Student: How does a binder grip exposed strands, where backbone groups need hydrogen bonds and oily side chains sit among polar ones? The target is a DUF3137 domain-containing protein from Bacteroides acidifaciens.

Target sequence: MSNISIINSDRSFAIRFFNFKYNDDSDYNYFQYKLCIENATFKVSTDTYSFVDELYRFRENLISFLRKEIKIIHFAPLEGMWQIKLSWRDAEIISLEGGISDIENIRSSLEFHVFLSIRDLLKTAKELGDFLLLYNKKSI

Starting 80-residue minibinder: MNFEPVTVIIELEDPQGQEFTIRLNALLDDDGILYLDSLLPIEYDGDRLDGFISRAIQIDADGEETEIDPRDVQVKNLRQ

A model of the two together, with the target as the first chain:
């Protein structure tokens, strides 16, 4: 199983995407997966999904953002109860803001604002790229 | 003698200045004990919760916000 992660430099905060299941039995192609958000104090896990096109767009945006061609990334899967925003705090520090709600009972939530280095986000972009290469929807 | 259902907002800041806001359901008893009812599967160190709370806000049924001094309550988790 492939993992995609957003982990800060001292590993004090992590978002992990794992247990991907591809679905092509409707009008849409999407991945179901588990999302885990953690630091030293807490750990939150939920099941969610993202459309394949949303993940490809996120990878394109990560590359453009790291090249300073765009200033902000919003990644908020339409049917998920979680989102993130990436923006430059300065020339070398990236702000990661986001949140997650309880998908089963919309009565609990976590919001966060953390900091990443360029290297941290480059690793995420590589992991996402590698995952999408393994994506095995065959051409005709 | 009675439990009041309340919504609690907990704001945390770590030593690096990273910020976290947790919204939870809670029950408040007549003795000022908050029983947290986590509907997200949130795992946390309950013995250290007071060390990470900068602010606690009770929201009553009328929508009125009341500041709760973390030192005036004892936190209990209703674990699920």
């Amino acid at each position: 199983m492939s993992n995609i992660s957003i982990i800060n430099s001292d590993r004090s905060f992590a978002i992990r995407f794992f247990n991907f299941k591809y679905n092509d039995d409707s009008d849409y192609n999407y991945f179901q997966y588990k999302l885990c958000i953690e630091n030293a104090t807490f750990k939150v896990s939920t099941d969610t999904y993202s459309f394949v096109d949303e993940l490809y767009r996120f990878r394109e945006n990560l590359i453009s953002f790291l090249r300073k061609e765009i200033k902000i990334i919003h990644f908020a899967p339409l049917e998920g109860m979680w989102q993130i925003k990436l923006s430059w705090r300065d020339a070398e520090i990236i702000s990661l803001e986001g949140g997650i709600s309880d998908i089963e009972n919309i009565r609990s939530s976590l919001e966060f604002h953390v900091f990443l280095s360029i290297r941290d986000l480059l690793k995420t972009a590589k992991e996402l790229g590698d995952f999408l290469l393994l994506y095995n929807k065959k051409s005709i | 003698m009675n439990f009041e259902p309340v919504t609690v907002i907990i704001e945390l800041e770590d030593p690096q200045g990273q910020e976290f806001t947790i919204r939870l359901n809670a029950l408040l008893d007549d003795d000022g004990i908050l029983y947290l009812d986590s509907l997200l599967p949130i795992e946390y160190d309950g013995d250290r919760l007071d060390g990470f709370i900068s602010r606690a806000i009770q929201i009553d049924a009328d929508g009125e916000e009341t500041e709760i001094d973390p030192r005036d309550v004892q936190v209990k988790n209703l674990r699920q």

Tutor: This binder pairs its second and fourth strands with the target's. All structures and binding outcomes here are computed, not measured. Each design builds on the best so far, the reference. Residues are the binder's unless labelled as the target's.

Student: In strand four, Pro41 grazes target Lys43, Val44 and Ser45, and Tyr44 grazes target Thr41 and Phe42. Is binding better after Pro41Tyr and Tyr44Phe, or not?

Tutor: Predicted far better, yes, so this becomes the reference. Tyr41 makes a backbone hydrogen bond with target Ser45, and Phe44 settles against target Thr41 and Phe42. Replacing proline frees a backbone NH, which may extend the pairing, but either change could be responsible.

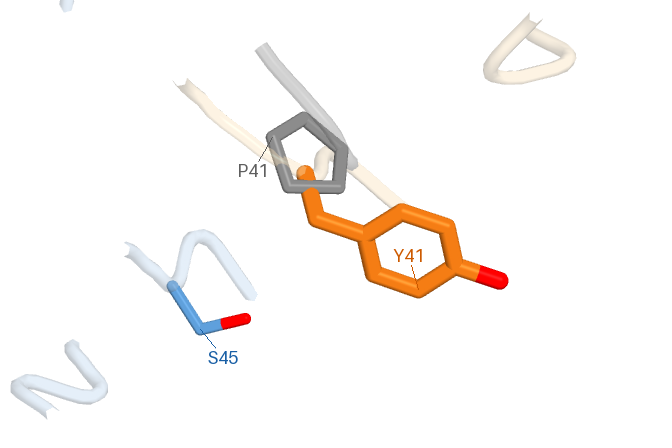
Pro41Tyr beside target Ser45, with the old side chain gray, the new orange and the target blue. Throughout, dashed lines are the polar contacts of just the one model drawn; the text goes by what most predictions agree on, which may be fewer bonds.

Student: In strand two, Phe20 touches target Phe13, Phe42, Phe112 and Val114, and Arg23 pairs with target Ser109. Loop residue Asp45 pairs with target Thr41. Phe20Ile, Arg23Lys and Asp45Ser: gain, loss, or wash?

Tutor: A large predicted loss. Both backbone pairings survive, but Ile20 misses target Val114, and Gln18 loses target Phe115. Isoleucine may underfill this aromatic patch.

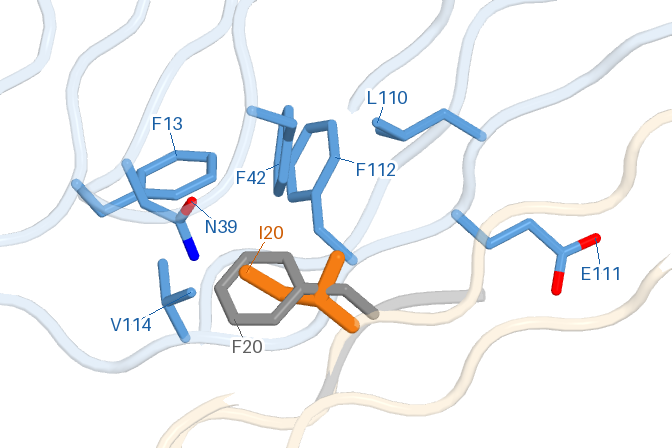
Phe20Ile with target Phe13, Phe42, Phe112 and Val114.

Student: Gln18, in strand two, touches target Val114 and Phe115, Phe20 fills the aromatic patch, and Tyr41 pairs with target Ser45. Which way do Gln18Asn, Phe20Tyr and Tyr41Phe shift affinity?

Tutor: Neither way; predicted affinity is about unchanged, and the reference stays. Asn18 hydrogen-bonds to target Ser12, and Tyr20 to target Asn39, its ring apparently still suiting the patch. Phe41 trades its pairing for packing around target Val44 and Ile100, so gains may offset losses.

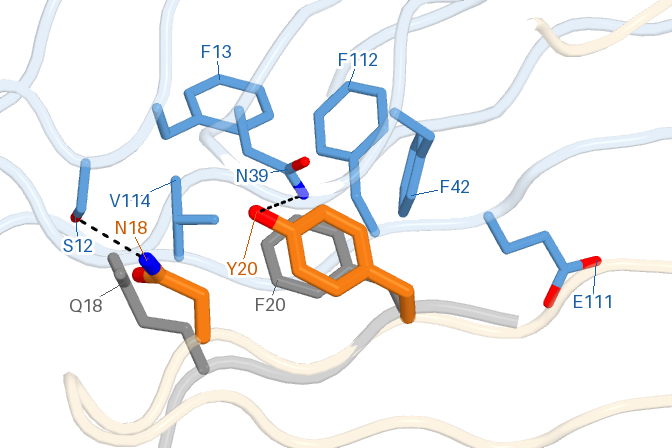
Phe20Tyr and Gln18Asn with target Ser12, Phe13, Asn39 and Phe42.

Student: Loop residue Leu39 touches target Asp102 and Glu104, and its backbone bonds to target Thr46 and Asp102. How does Leu39Asn, with Phe20Asn in the aromatic patch, change binding?

Tutor: It sharply erodes predicted binding. Asn20 keeps only target Phe42, and Asn39 only the backbone bond to target Asp102. Small amides probably cannot replace the lost hydrophobic surface.

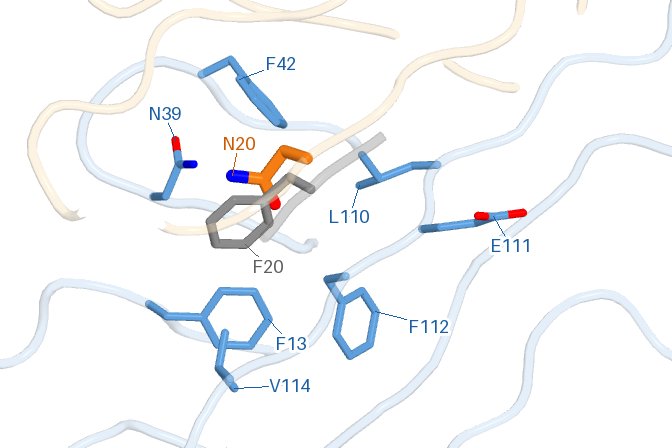
Phe20Asn with target Phe13, Phe42, Phe112 and Val114.

Student: Ile22 rests on target Phe42 and Leu110, Arg23 pairs with target Ser109, and loop residue Leu49 has no stable contact. Would ordering Ile22Gly, Arg23Tyr and Leu49Ile give me a better binder?

Tutor: No, the prediction is far worse, with no reliable placement on the target. Glycine may both remove packing and loosen strand two, though its effect isn't isolated.

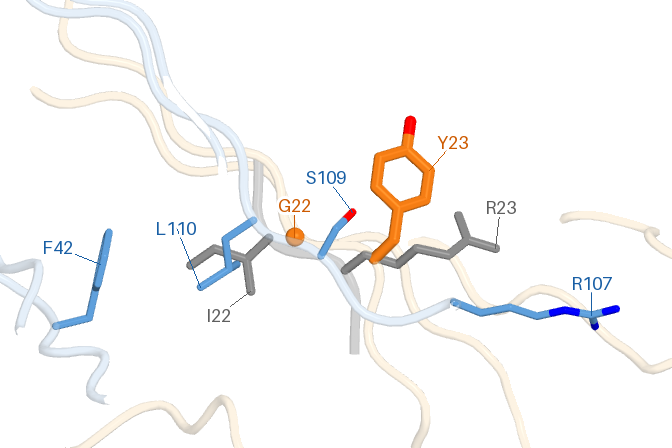
Arg23Tyr and Ile22Gly with target Phe42, Ser109 and Leu110.

Student: Thr21 pairs with target Glu111, while loop residue Leu40 nestles among target Val44, Thr46, Ile100, Ser101 and Asp102. Your verdict on Thr21Val and Leu40Phe: tighter, looser, or the same?

Tutor: Looser, as modelled. Val21 keeps the pairing, while Phe40 loses target Thr46 and reaches target Ser108 and Ser109. The ring may fit this pocket less well than leucine.

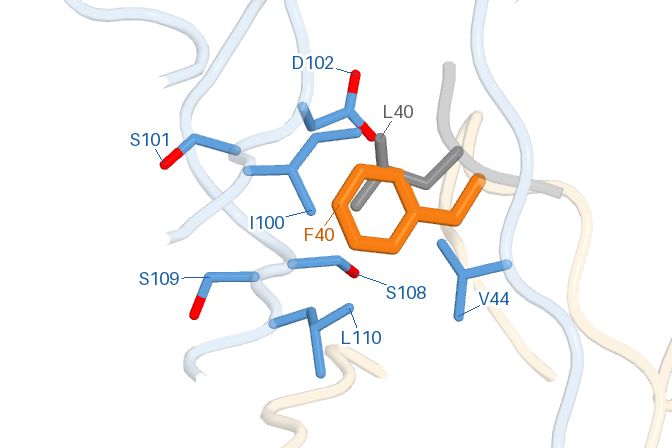
Leu40Phe with target Val44, Ile100, Asp102 and Ser108.

Student: Along strand two, Ile22 touches target Phe42 and Leu110, and Leu24 skims target Arg107 and Ser108. Is binding better after Ile22Leu and Leu24Ile?

Tutor: Better, yes, by prediction, and both changes enter the reference. The partners stay the same, so contacts don't explain the gain.

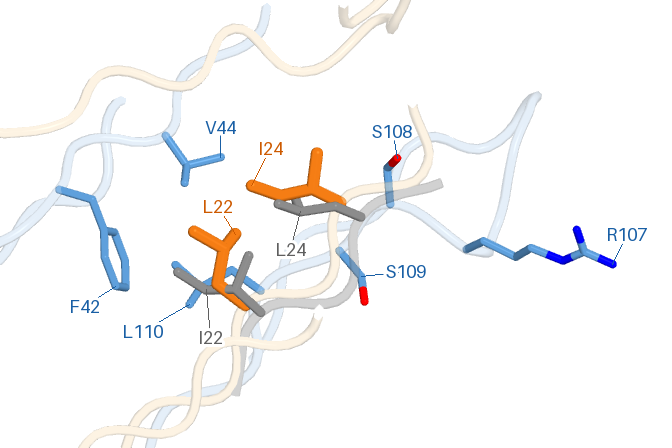
Ile22Leu and Leu24Ile with target Phe42, Arg107, Ser108 and Leu110.

Student: Phe20 occupies the aromatic patch, and Glu43, in strand four, pairs with and leans on target Lys43. Quick check on Phe20His and Glu43Gly: gain, loss, or wash?

Tutor: A large computed loss, leaving no trustworthy bound arrangement. Histidine may be too polar for the patch, and glycine too flexible for the strand.

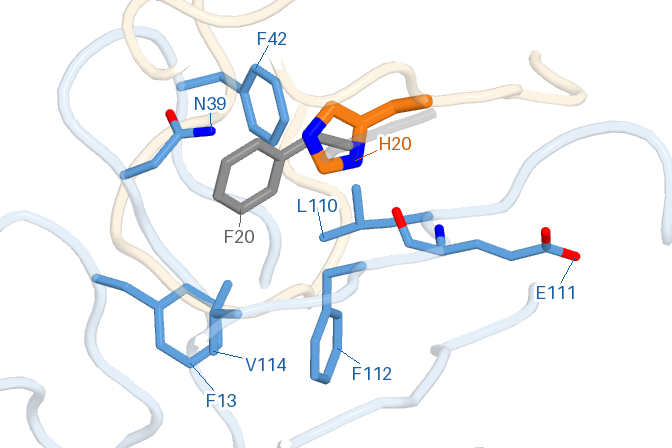
Phe20His, overlaid on the reference pose, with target Phe13, Phe42 and Phe112.

Student: Leu40 fills its pocket, and Ile59, in strand five, brushes target Arg107. Predict how Leu40Ala and Ile59Arg shift affinity.

Tutor: Downward; expected affinity drops steeply. Neither new residue holds a lasting contact, and Asn25 loses target Asn105. Alanine is probably too short for the pocket.

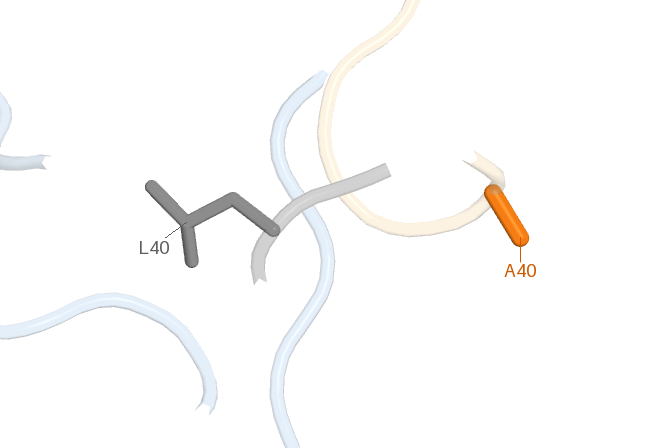
Leu40Ala, with the old binder overlaid on the new pose.

Student: Gln18 lies against target Val114 and Phe115, bonding to the latter's backbone. What does Gln18Leu, with Leu40Glu in the pocket, do to binding?

Tutor: It greatly weakens modelled binding. Leu18 keeps only target Val114, and Glu40 has no settled partner. Leucine's side chain cannot hydrogen-bond, and burying glutamate is probably costly.

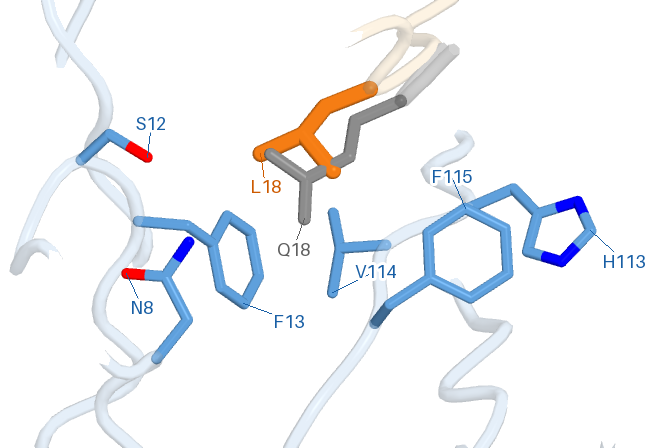
Gln18Leu with target Val114 and Phe115.

Student: Tyr41 pairs with target Ser45, and Phe44 covers target Thr41 and Phe42. Would Tyr41Trp and Phe44Lys give me a better binder than I have now?

Tutor: No, a far worse one is predicted. Trp41 touches target Lys43 and Ser45 without the backbone bond, and Lys44 disengages. Lost pairing and lost ring packing may both contribute.

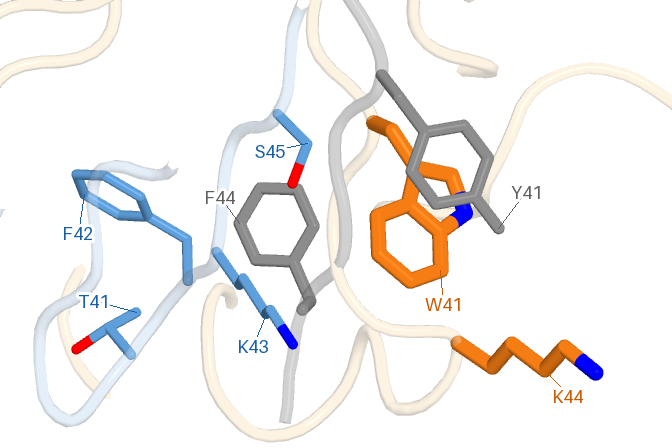
Tyr41Trp and Phe44Lys with target Thr41, Phe42, Lys43 and Ser45.

Student: Ile24 skims target Arg107 and Ser108, and Asp45 pairs with target Thr41. Ile24Ala and Asp45Val: tighter, looser, or the same?

Tutor: Predicted looser. Ala24 meets target Ser108, and Val45 adds packing against target Thr41 and Lys43, but Leu22 loses target Phe42. Perhaps bulk at position 24 supports the neighbouring packing.

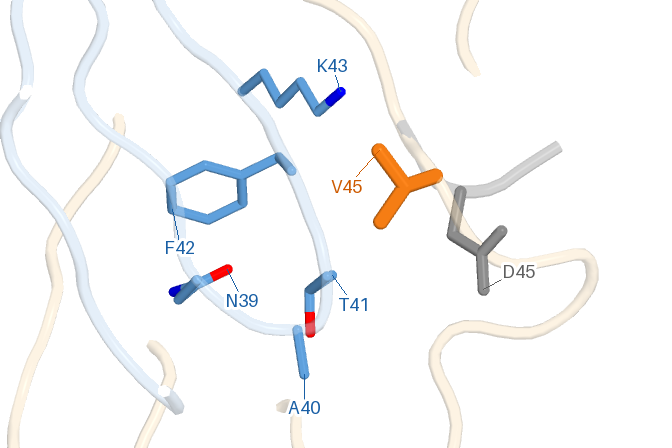
Asp45Val with target Thr41, Phe42 and Lys43.

Student: Asn25, in strand two, bonds to target Asn105 and Ser108 and touches target Arg107. Is binding better after Asn25Tyr, with Leu40Gln in the pocket?

Tutor: No, it is predicted worse. Tyr25 loses target Asn105, Gln40 leaves the pocket, and neighbouring Ser38 and Leu39 lose hydrogen bonds. Leucine may anchor that whole loop.

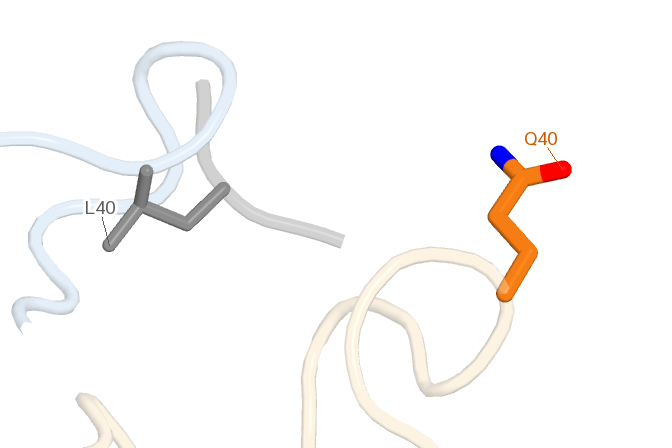
Leu40Gln, with the old binder superimposed on the new pose.

Student: Phe20 sits in the aromatic patch, Leu22 touches target Phe42 and Leu110, and Glu43 pairs with target Lys43. Phe20Tyr, Leu22Asp and Glu43Met: gain, loss, or wash?

Tutor: A heavy predicted loss, without a dependable pose. Since Tyr20 is tolerated in an earlier design, suspicion falls on aspartate's charge against oily residues, though Met43 may contribute.

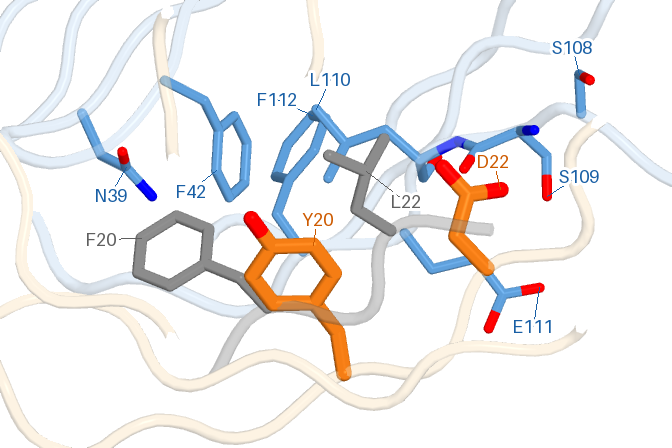
Phe20Tyr and Leu22Asp, overlaid on the reference pose, with target Phe42, Leu110 and Phe112.

Student: Ile24 hardly reaches target Arg107 and Ser108, and loop residue Ser38 hydrogen-bonds to target Asp102. Which way do Ile24Asp and Ser38Gln move affinity?

Tutor: Far downward, by prediction. Asp24 bonds to target Ser108, but Gln38 loses its partner, and Leu12 and Leu22 come off target Phe42. A charge at position 24 may disturb nearby hydrophobic packing.

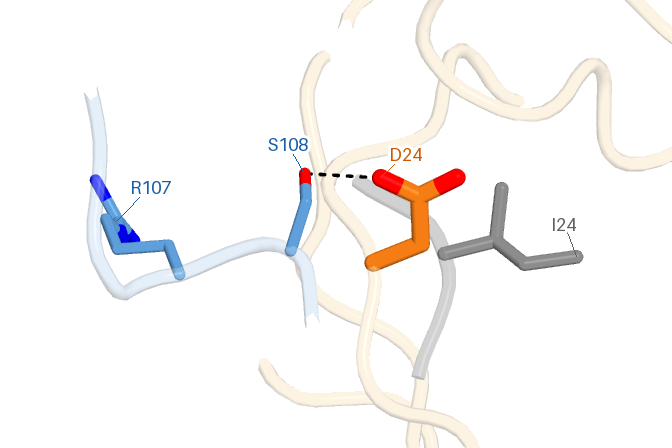
Ile24Asp with target Arg107 and Ser108.

Student: Glu19, in strand two, pairs with target His113, and Tyr41 with target Ser45. Glu65, in strand six, forms a salt bridge with target Arg107. How do Glu19Arg, Tyr41Thr and Glu65Asp change binding?

Tutor: They strongly boost predicted binding, and all enter the reference. Both pairings persist, and Arg19 adds a hydrogen bond to target His113. Asp65 loses its salt bridge, while Arg79 gains one with target Glu104. The new bonds and threonine's preference for strands may help, but no change is isolated.

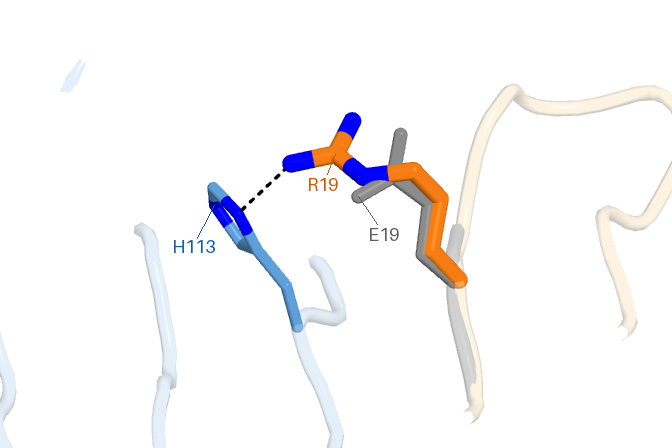
Glu19Arg with target His113.

Student: Leu39 touches target Met81, Asp102 and Glu104, and Ile42, in strand four, touches target Val44. Would ordering Leu39Gln and Ile42Val get me a better binder?

Tutor: No, a far worse one is expected. Gln39 hydrogen-bonds to target Glu104 but loses target Met81 and the backbone bond to target Thr46. Val42 still meets target Val44. Reduced hydrophobic bulk may outweigh the new bond.

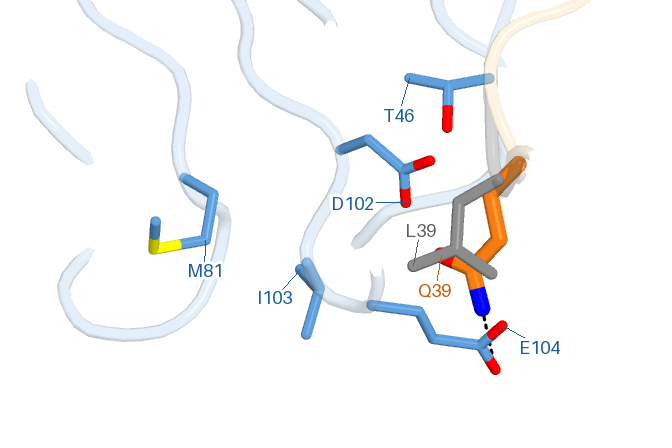
Leu39Gln with target Thr46, Met81, Asp102 and Glu104.

Student: Leu12, in strand one, and Phe44 both lean on target Phe42. Your verdict on Leu12Tyr and Phe44His?

Tutor: About the same predicted binding, so the reference stays. Tyr12 covers target Thr41 and Phe42, which His44 only grazes. One ring may compensate for the other.

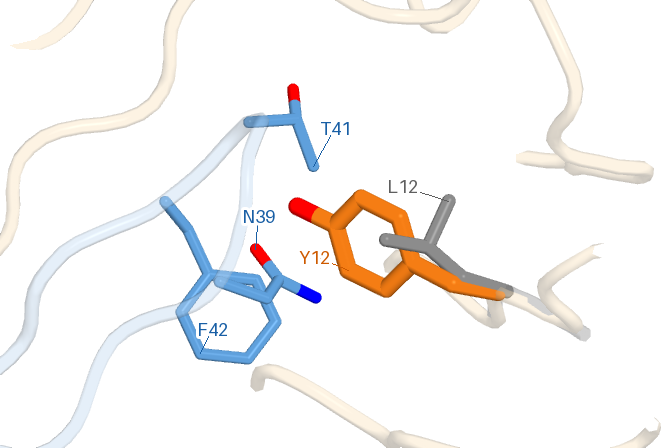
Leu12Tyr with target Asn39, Thr41 and Phe42.

Student: Leu12 touches target Phe42, Ile24 brushes target Ser108, and Asp45 pairs with target Thr41. Is binding better after Leu12Tyr, Ile24Leu and Asp45Ser?

Tutor: Not better; the prediction is essentially unchanged. Tyr12 bonds to target Asn39 and touches target Thr41, perhaps offsetting lost packing around target Phe42. Leu24 and Ser45 keep their predecessors' contacts.

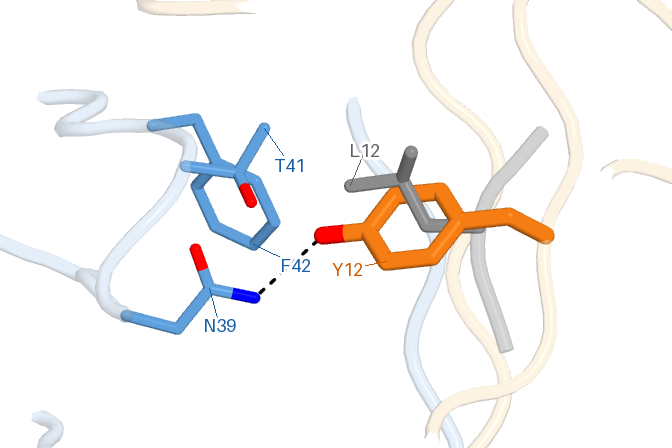
Leu12Tyr beside target Asn39, Thr41 and Phe42.

Student: Which design comes out best overall?

Tutor: The reference carrying Glu19Arg, Ile22Leu, Leu24Ile, Pro41Thr, Tyr44Phe and Glu65Asp, which is predicted to bind far better than the start.

Its sequence: MNFEPVTVIIELEDPQGQRFTLRINALLDDDGILYLDSLLTIEFDGDRLDGFISRAIQIDADGEDTEIDPRDVQVKNLRQ

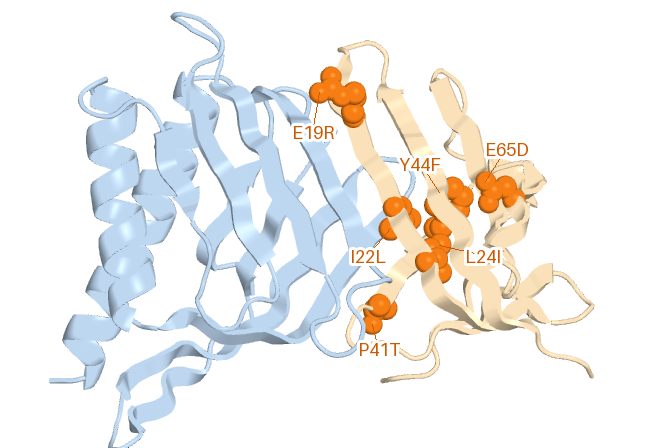
The final complex, target pale blue and binder pale orange, with changed side chains as orange spheres.

Student: So what does this target want from a binder?

Tutor: The predictions favor backbone pairing along two edges, through positions 19, 21 and 23 and positions 41, 43 and 45, with hydrophobic side chains between them. That means phenylalanine, or possibly tyrosine, at 20 for the aromatic patch, leucine at 22 against target Phe42 and Leu110, and leucine at 40 beside target Val44 and Ile100.

Around that core, they favor Leu39, Ile42, a bulky aliphatic residue at 24, a ring at 44, threonine over proline at 41, and hydrogen bonds from Gln18, Arg19 and Ser38. They disfavor glycine in the paired strands and small or strongly polar replacements at 20, 22, 24, 39 and 40. Because the changes come in groups, each preference remains an inference.